How does a small helical protein hold on to a surface that is partly oily and partly polar? The site on this target, an EthD family reductase, mixes hydrophobic side chains with charged groups, hydroxyls and exposed backbone. A binder has to cover the former without leaving the latter short of partners.

Target sequence: MVKIGSFYPNGEGATFDMKYYCEVYVPLLREWFGEALKKVVVDQGIYGGEPDAPPFFRAMGQFYFDTEEEGVSAYFSNLSKMAVERPNFTNITPIIQISQVIVEE

Starting minibinder: GRTEELLEILEEIVEYVDTLDDEEFQEVFDKLREELKETPLDEEEAEEFVEEYEEMIEETENPILKNLKDEIRLLIWYLARQ

Computed backbone of the complex, before any changes:
């Protein structure tokens, strides 16, 4: 199992509309990625780093696929659609990482 | 050669992305993905290609390209690793 993670860094002037992300954007991703998308986890940052410091990431979207090929194909075949929608929920450019899932309970 | 095809695709992205509709935009990125898949880069070639891409992005005021910066870089590195 593979995960493509989308990590939205915190920063001055950063905005993130979690409601739009969860209610509009994620359903669109499910439509675009189709059956390749096996699981979605969305995280809202609370704390990170030093005491009283804001989280490193405002939000995280984690998208799970059975294989690297399925994940890469689904994600990168839909780059334009994601780019068009992204300004609707954030002004943050996400950091993207492809990870192999080693343990899942 | 192969590097020339990849650079032409990057030029299409940089020069035309703000004038493309969604379907044309997707076609350009699909072309990039297929070309990188057919034409694997060694580590040095991939580093050079990423540097060229980053220079193009730095010069553009296109918000879509800046928004896709890390995705395109990740795709380049992923395919070069194959």
């Amino acid at each position: 199992m593979v995960k493509i993670g989308s990590f939205y860094p915190n920063g001055e002037g950063a905005t993130f509309d979690m409601k739009y992300y969860c209610e509009v954007y994620v359903p669109l991703l499910r439509e675009w990625f189709g059956e390749a998308l096996k699981k979605v986890v969305v995280d809202q940052g609370i704390y990170g780093g030093e005491p009283d410091a804001p989280p490193f990431f405002r939000a995280m979207g984690q998208f799970y696929f059975d294989t690297e090929e399925e994940g890469v194909s689904a994600y990168f075949s839909n780059l334009s659609k994601m780019a068009v929608e992204r300004p609707n929920f954030t002004n943050i450019t996400p950091i993207i990482q492809i990870s192999q899932v080693i343990v899942e309970e | 050669g192969r590097t020339e095809e990849l650079l032409e695709i990057l030029e299409e992205i940089v020069e035309y992305v703000d004038t493309l509709d969604d379907e044309e935009f997707q076609e350009v990125f699909d072309k990039l993905r297929e070309e990188l898949k057919e034409t694997p880069l060694d580590e040095e070639e991939a580093e050079e290609f990423v540097e060229e891409y980053e220079e193009m992005i730095e010069e553009t005021e296109n918000p879509i390209l800046k928004n896709l910066k890390d995705e395109i870089r990740l795709l380049i590195w992923y395919l070069a690793r194959q």

Nothing here is measured in a lab: the structures are predicted, and every effect is judged from the computed interface. The starting binder meets the target with its second and fourth helices. Each variant is built on, and compared with, the best design so far, called the baseline.

What does P63F/I64Y do in the binder's fourth helix?

Result: It is predicted to strengthen binding greatly. Binder Pro63 has no lasting contact, and Ile64 only grazes target Ala83. Their replacements reach further: Phe63 lies against target Pro87 and Asn91, and Tyr64 against Ala83, Val84 and Pro87. The rings probably bury more nonpolar surface, though their contributions cannot be separated. This variant becomes the baseline.

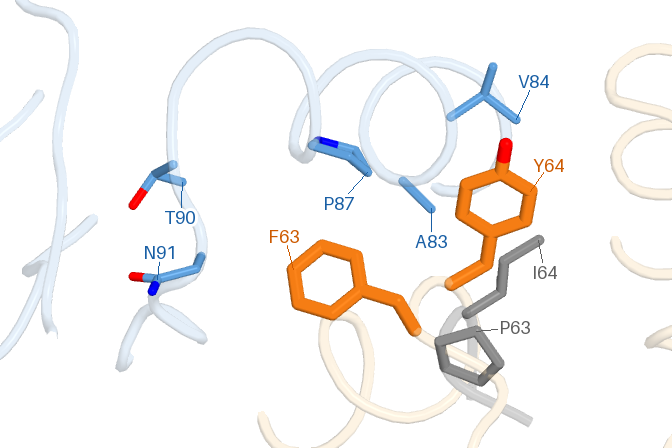
P63F/I64Y near target Ala83, Val84, Pro87 and Asn91, with old side chains gray, new ones orange and target residues blue. Each close-up shows one of several predicted models, with close polar atoms joined by dashes; some don't hold up in repeat predictions, and the text doesn't count them.

What happens when D30E/D70E lengthens two acidic side chains?

Result: The predicted effect is negative. Binder residue 30 keeps its hydrogen bond to target Ser80. Asp70, however, touches target Ile95 and hydrogen-bonds to the backbone of Ile96, while Glu70 finds no consistent partner. Losing hold of this target strand is the likelier cause.

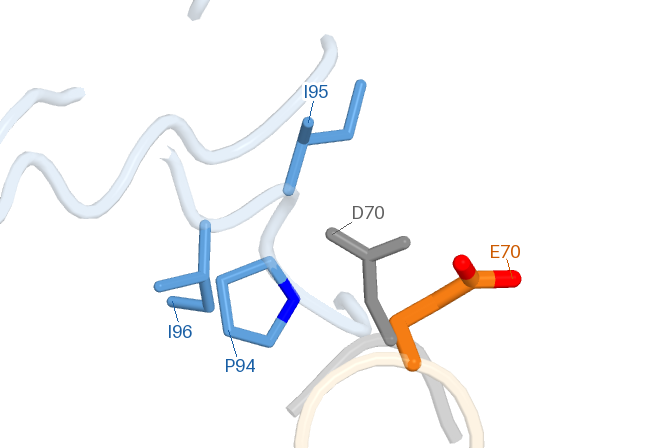
D70E beside target Pro94, Ile95 and Ile96.

How does F29L/Y64W fare?

Result: This variant is predicted to bind much more weakly. In the second helix, Leu29 keeps the contact Phe29 makes with target Leu79 but loses Ser80. Trp64 gives up target Pro87 for Ser80, and several second-helix contacts rearrange. The bulkier ring may disturb how the two helices sit, but neither mutation is tested alone.

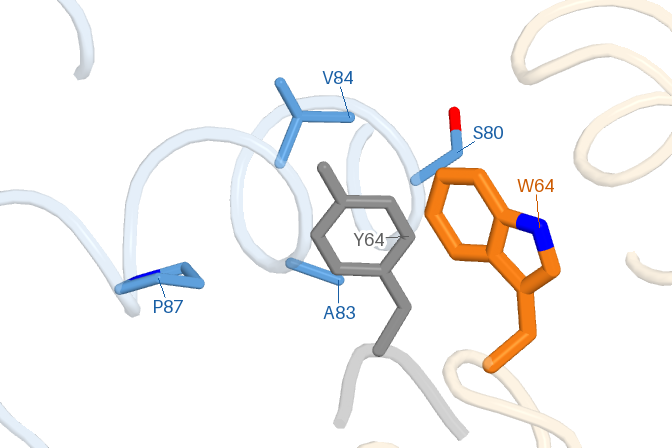
Y64W with target Ser80, Ala83, Val84 and Pro87.

What follows from L68M/D70Q/Y78R?

Result: It is expected to reduce affinity sharply. Arg78 keeps the tyrosine's contacts with target Glu68 and Val72 and adds a salt bridge to that glutamate. Meanwhile, Met68 loses target Leu79, and Gln70 loses the hydrogen bond to target Ile96. A new ion pair, which competes with water, apparently cannot make up for the other changes.

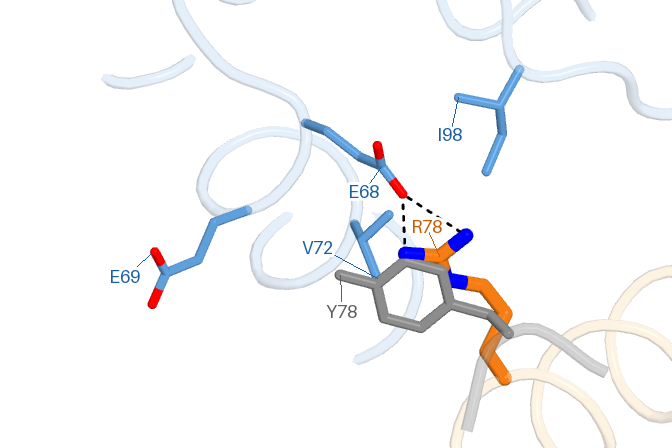
Y78R near target Glu68, Glu69, Val72 and Ile98.

What is the effect of F63L/L68I/E71N/L74G?

Result: The predicted effect is strongly negative. The binder can no longer be placed reliably, so only the old contacts offer clues. Binder Glu71 forms a salt bridge with target Arg86 and a hydrogen bond with Tyr75, while binder Leu74 covers target Phe76 and Ile96. Asparagine is short and uncharged, and glycine has no side chain, so both mutations plausibly weaken the center of the interface.

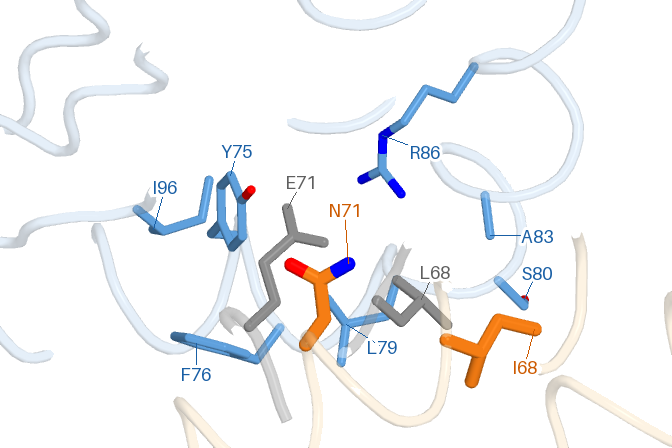
L68I/E71N among target Tyr75, Leu79, Ala83, Arg86 and Ile96.

How does the site respond to D30R/Y64R/L74Y/L75R?

Result: These mutations are predicted to weaken binding greatly, and no dependable complex emerges. In the baseline, binder Leu74 and Leu75 both rest on target Phe76, and Tyr64 covers another nonpolar patch. Charged arginines at positions 64 and 75 would probably be costly to bury there.

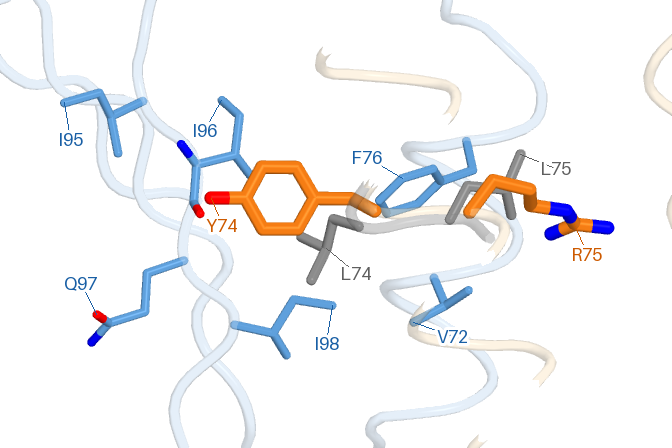
L74Y/L75R laid onto the baseline's pose, near target Val72, Phe76, Ile96 and Ile98.

What about N67F/L68I/E71M?

Result: A large drop in affinity is expected, and the binder's placement becomes uncertain. Binder Asn67 and Glu71 both make polar contacts with target Arg86. Neither phenylalanine nor methionine can supply the same side-chain interactions, so the arginine may be left without suitable partners.

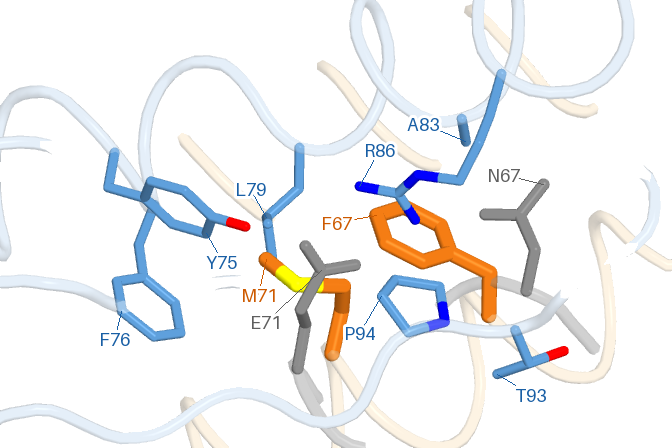
N67F/E71M superimposed on the baseline's pose, with target Tyr75, Leu79, Ala83 and Arg86.

What do the two isoleucines of E71I/L75I do?

Result: They are predicted to weaken binding substantially, leaving no trustworthy arrangement to inspect. Ile71 cannot reproduce the glutamate's polar bonds to target Tyr75 and Arg86. Ile75, branched close to the backbone, may also fit target Phe76 less well than leucine does.

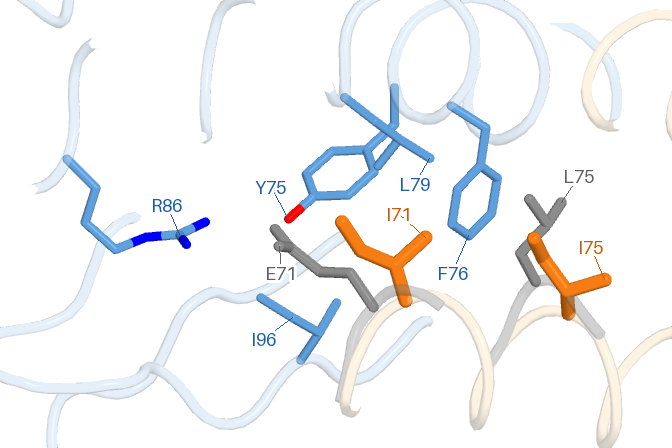
E71I/L75I beside target Tyr75, Phe76, Leu79, Arg86 and Ile96.

How does F29Y/Y64D/Y78K compare with the baseline?

Result: It is predicted to bind far more weakly, and its position on the target is unresolved. Asp64 puts a charge where tyrosine covers target Ala83, Val84 and Pro87, and Lys78 removes the ring lying on target Glu68 and Val72. Lost nonpolar packing is a reasonable explanation, although the added hydroxyl at binder position 29 could also matter.

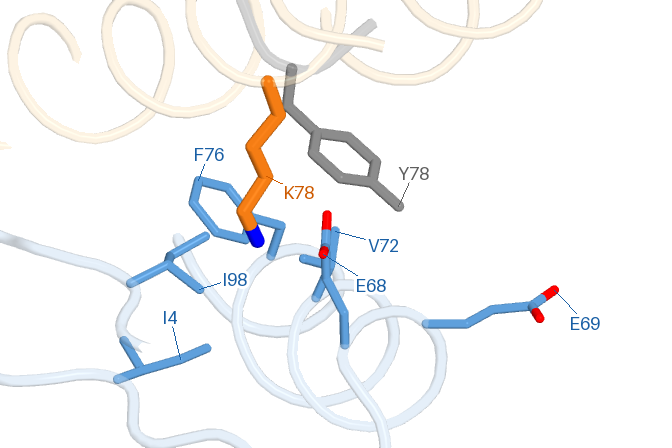
Y78K laid onto the baseline's pose, near target Glu68, Glu69, Val72 and Phe76.

What comes of R2K/Q26M/Y64V?

Result: The predicted effect is large and negative. Binder residue 2 has no regular contact either way. Met26 loses the glutamine's contacts with target Ser80, Lys81 and Val84, and Val64 only brushes target Ala83. The binder shifts and sheds further second-helix contacts, which suggests that this combination seats poorly without showing which mutation is responsible.

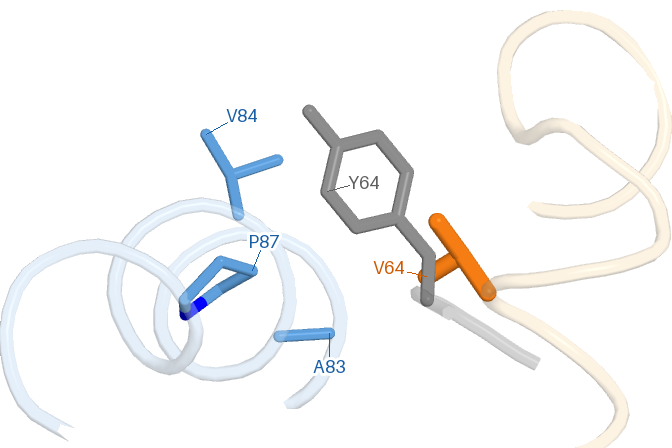
Y64V with target Ala83, Val84 and Pro87.

How do the conservative mutations F25L/Y78F behave?

Result: They are expected to reduce affinity greatly, and the complex cannot be modelled with confidence. In the baseline, binder Phe25 touches target Ser80 and Val84, and binder Tyr78 touches target Glu68 and Val72. Losing a ring at one position or a hydroxyl at the other could matter, but these contacts do not explain so large an effect.

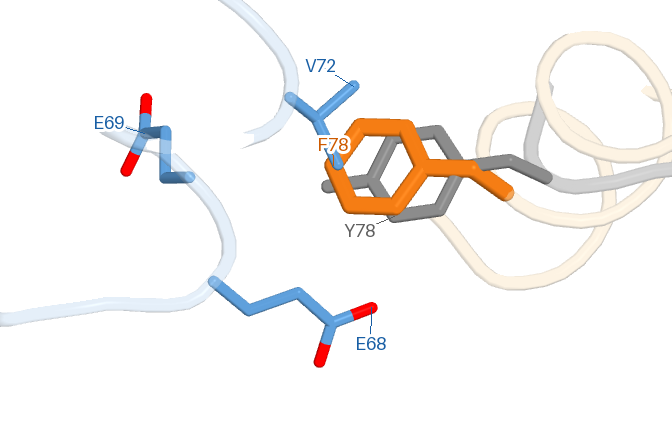
Y78F beside target Glu68, Glu69 and Val72.

What does D22V/Q26H/E71W change?

Result: Binding is predicted to weaken sharply, with no reliable placement. Binder Asp22 and Gln26 both touch target Val84 in the baseline, but the stronger suspect is Trp71. It puts a large, neutral ring where glutamate pairs with target Arg86 and Tyr75.

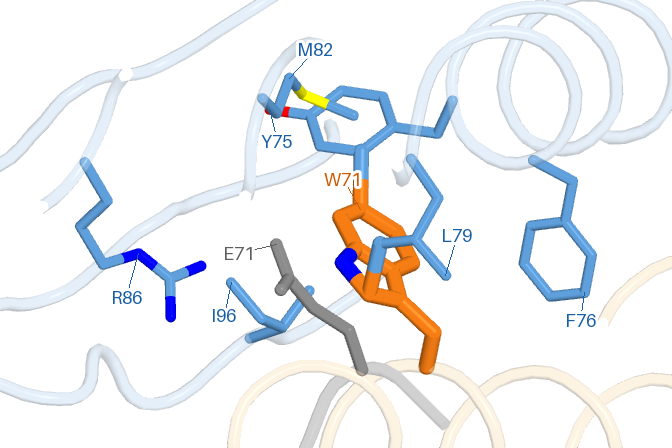
E71W among target Tyr75, Phe76, Leu79, Arg86 and Ile96.

Where does D30L/L68W/E71I lead?

Result: This variant is also predicted to bind much more weakly, in no well-defined orientation. Leu30 cannot make the side-chain hydrogen bond to target Ser80, Trp68 may crowd target Leu79 and Ala83, and Ile71 removes the salt bridge. Every variant lacking binder Glu71 fares this way, which points to its importance, although each carries other mutations too.

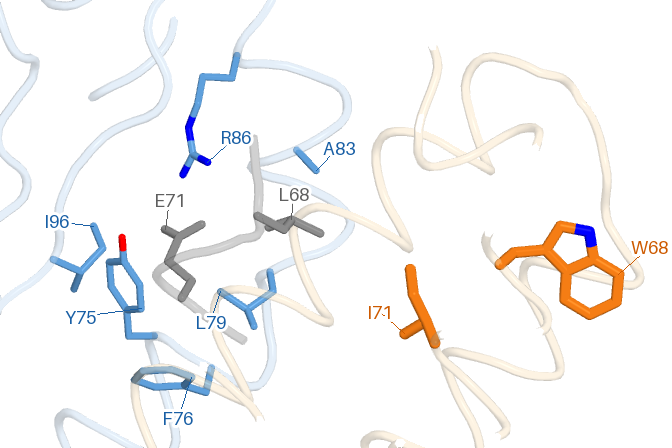
L68W/E71I superimposed on the baseline's pose, with target Tyr75, Leu79, Ala83 and Arg86.

What is the outcome of D70F/L75I?

Result: The predicted effect is strongly negative. Phe70 lies against target Thr93 and Ile95 but lacks the aspartate's hydrogen bond to the Ile96 backbone. Ile75 still touches target Phe76. The contacts leave the size of the loss unexplained; one possibility is that isoleucine suits this helical position less well than leucine.

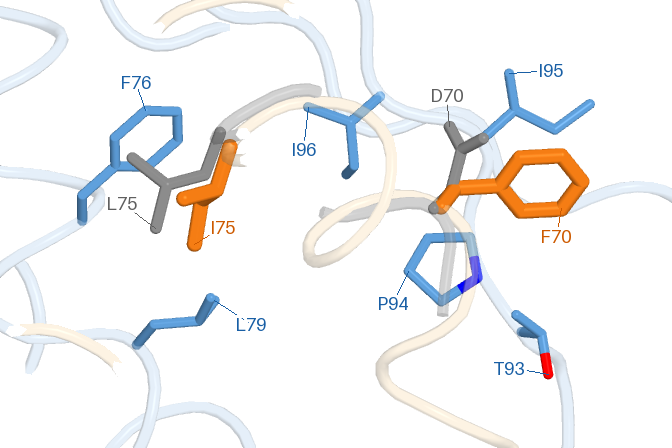
D70F/L75I near target Phe76, Thr93, Ile95 and Ile96.

How does Q26M/N67D perform?

Result: It is expected to enhance affinity. Where Asn67 hydrogen-bonds to target Arg86 and the backbone of Ala83, Asp67 forms a salt bridge with Arg86 and a hydrogen bond with target Thr93. This time Met26 keeps the contacts with target Ser80, Lys81 and Val84. The new charge pairing may outweigh the loss of binder Asp70's hydrogen bond to target Ile96, though methionine could contribute. Both mutations enter the baseline.

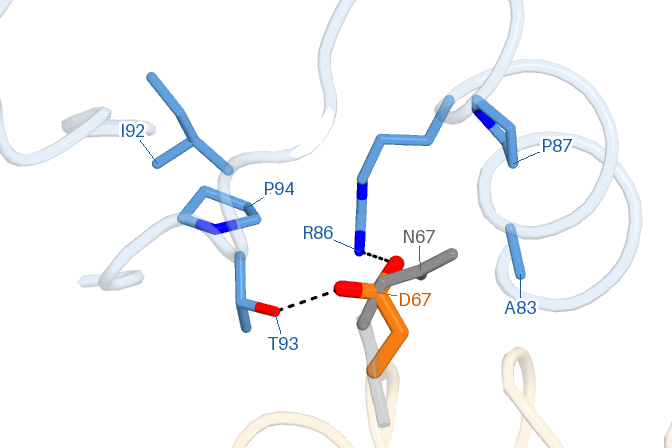
N67D with target Ala83, Arg86 and Thr93.

What happens with E5K/Y53L/Y64V?

Result: It is predicted to weaken binding greatly. Binder positions 5 and 53 have no persistent target contact before or after. Val64 gives up the tyrosine's hold on target Val84 and Pro87 and scarcely reaches Ala83. The binder shifts, moving its Asp22 from target Val84 to Ser77 and Asn78. The smaller side chain at 64, a change within the binder at 53, or both may be involved.

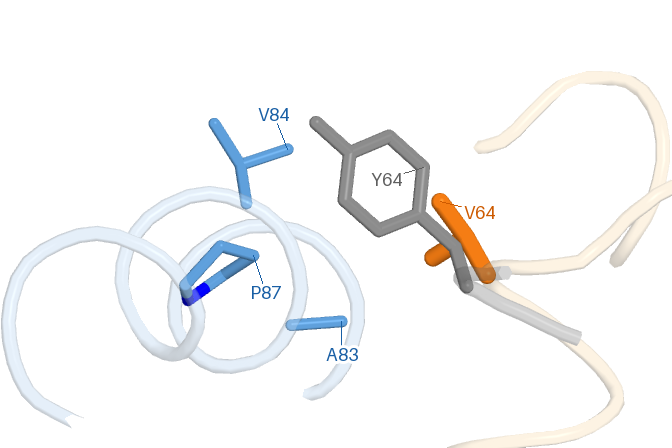
Y64V beside target Ala83, Val84 and Pro87.

What does E5K/R33L/D67S bring?

Result: This variant is predicted to bind more tightly. Leu33 trades the arginine's contacts with target Ser77 and the Phe76 backbone for nonpolar contact with Leu79. Ser67 replaces the salt bridge to target Arg86 with hydrogen bonds, and binder Phe63 gains contact with target Arg86 and Asn91. Lys5 stays out of the interface. A charge at position 67 thus seems dispensable when a small polar residue can serve. All three mutations are carried forward.

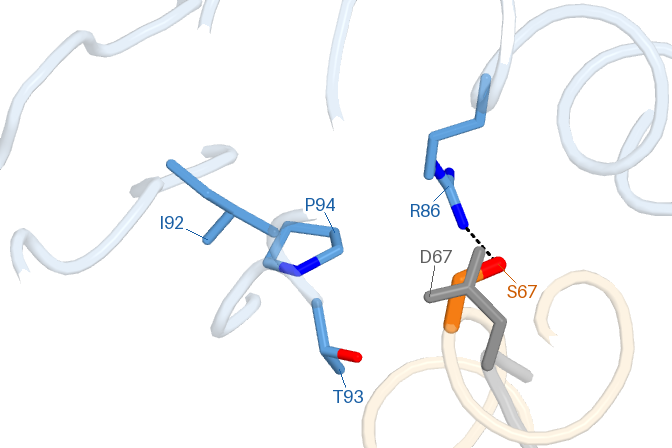
D67S near target Arg86, Ile92, Thr93 and Pro94.

How does F25H/D30E/F63R/D70M turn out?

Result: It is expected to reduce affinity substantially. Binder Phe63 nestles against target Arg86, Pro87, Asn91 and Ile92, whereas Arg63 only skims Pro87, perhaps repelled by the target arginine. His25 loses target Val84, Glu30 loses the hydrogen bond to target Ser80, and Met70 moves from target Ile96 to Pro94. The damage is probably shared.

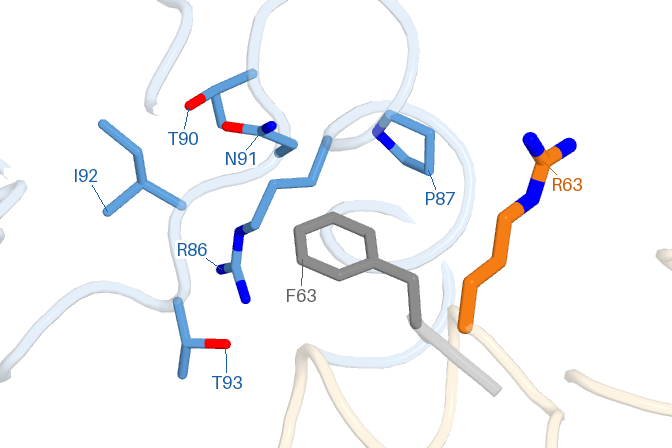
F63R with target Arg86, Pro87, Asn91 and Ile92.

What is the effect of L6V/F29I/Y64V/D70Y?

Result: The predicted effect is positive. Tyr70 exchanges the aspartate's hydrogen bond to target Ile96 for packing against Thr93 and Ile95, and binder Leu74 regains target Ile98. Val64 now holds target Ala83 and Pro87, Ile29 keeps target Ser80, and Val6 makes no steady contact. Better coverage of the target strand may explain the gain. Since Val64 also appears in two variants predicted to bind far more weakly, its fit probably depends on the rest of the binder. All four mutations are kept.

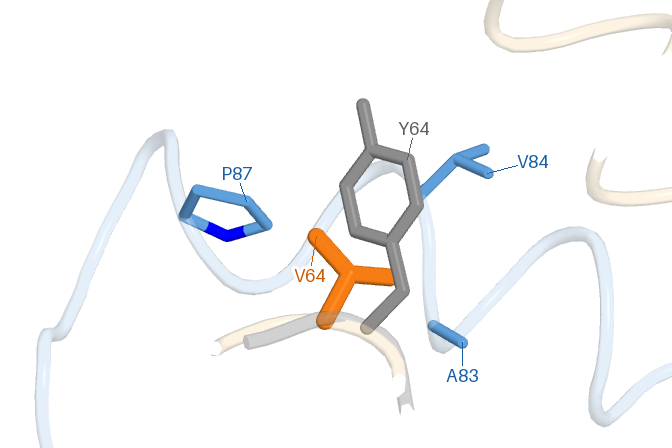
Y64V next to target Ala83, Val84 and Pro87.

This last variant is the best overall and is predicted to bind far more tightly than the starting design. It carries E5K/L6V/Q26M/F29I/R33L/P63F/I64V/N67S/D70Y.

Final sequence: GRTEKVLEILEEIVEYVDTLDDEEFMEVIDKLLEELKETPLDEEEAEEFVEEYEEMIEETENFVLKSLKYEIRLLIWYLARQ

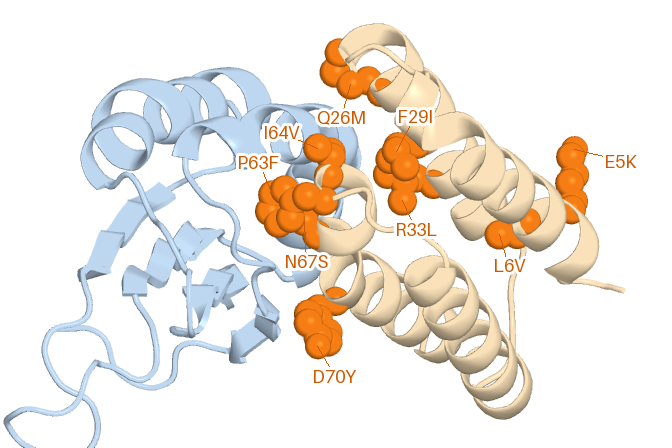
The final complex, with the target pale blue, the binder pale orange and side chains that differ from the start as orange spheres.

What, then, does this target want from a binder? The predictions favor a polar center surrounded by nonpolar packing. At the center, binder Glu71 pairs with target Arg86 and Tyr75, supported by a small polar residue at position 67, such as serine or aspartate.

Around that center, they favor an aromatic ring at binder position 63, against target Pro87 and the adjoining loop, and leucines at 68, 74 and 75, which together cover target Phe76, Leu79, Ala83, Ile96 and Ile98. Tyrosine at binder position 70 suits target Thr93 and Ile95, and tyrosine at 78 suits target Glu68 and Val72. Position 64 takes tyrosine or, in some settings, valine. On the binder's second helix, Phe25, Met26, Ile29 and Leu33 cover the target stretch from Leu79 to Val84, while Asp30 hydrogen-bonds to target Ser80.

The predictions argue against replacing binder Glu71, placing charges at 63, 64, 75 or 78, and reshaping the three fourth-helix leucines, even to isoleucine. Because every variant combines mutations, these preferences are inferred from patterns, and each may depend on the surrounding sequence.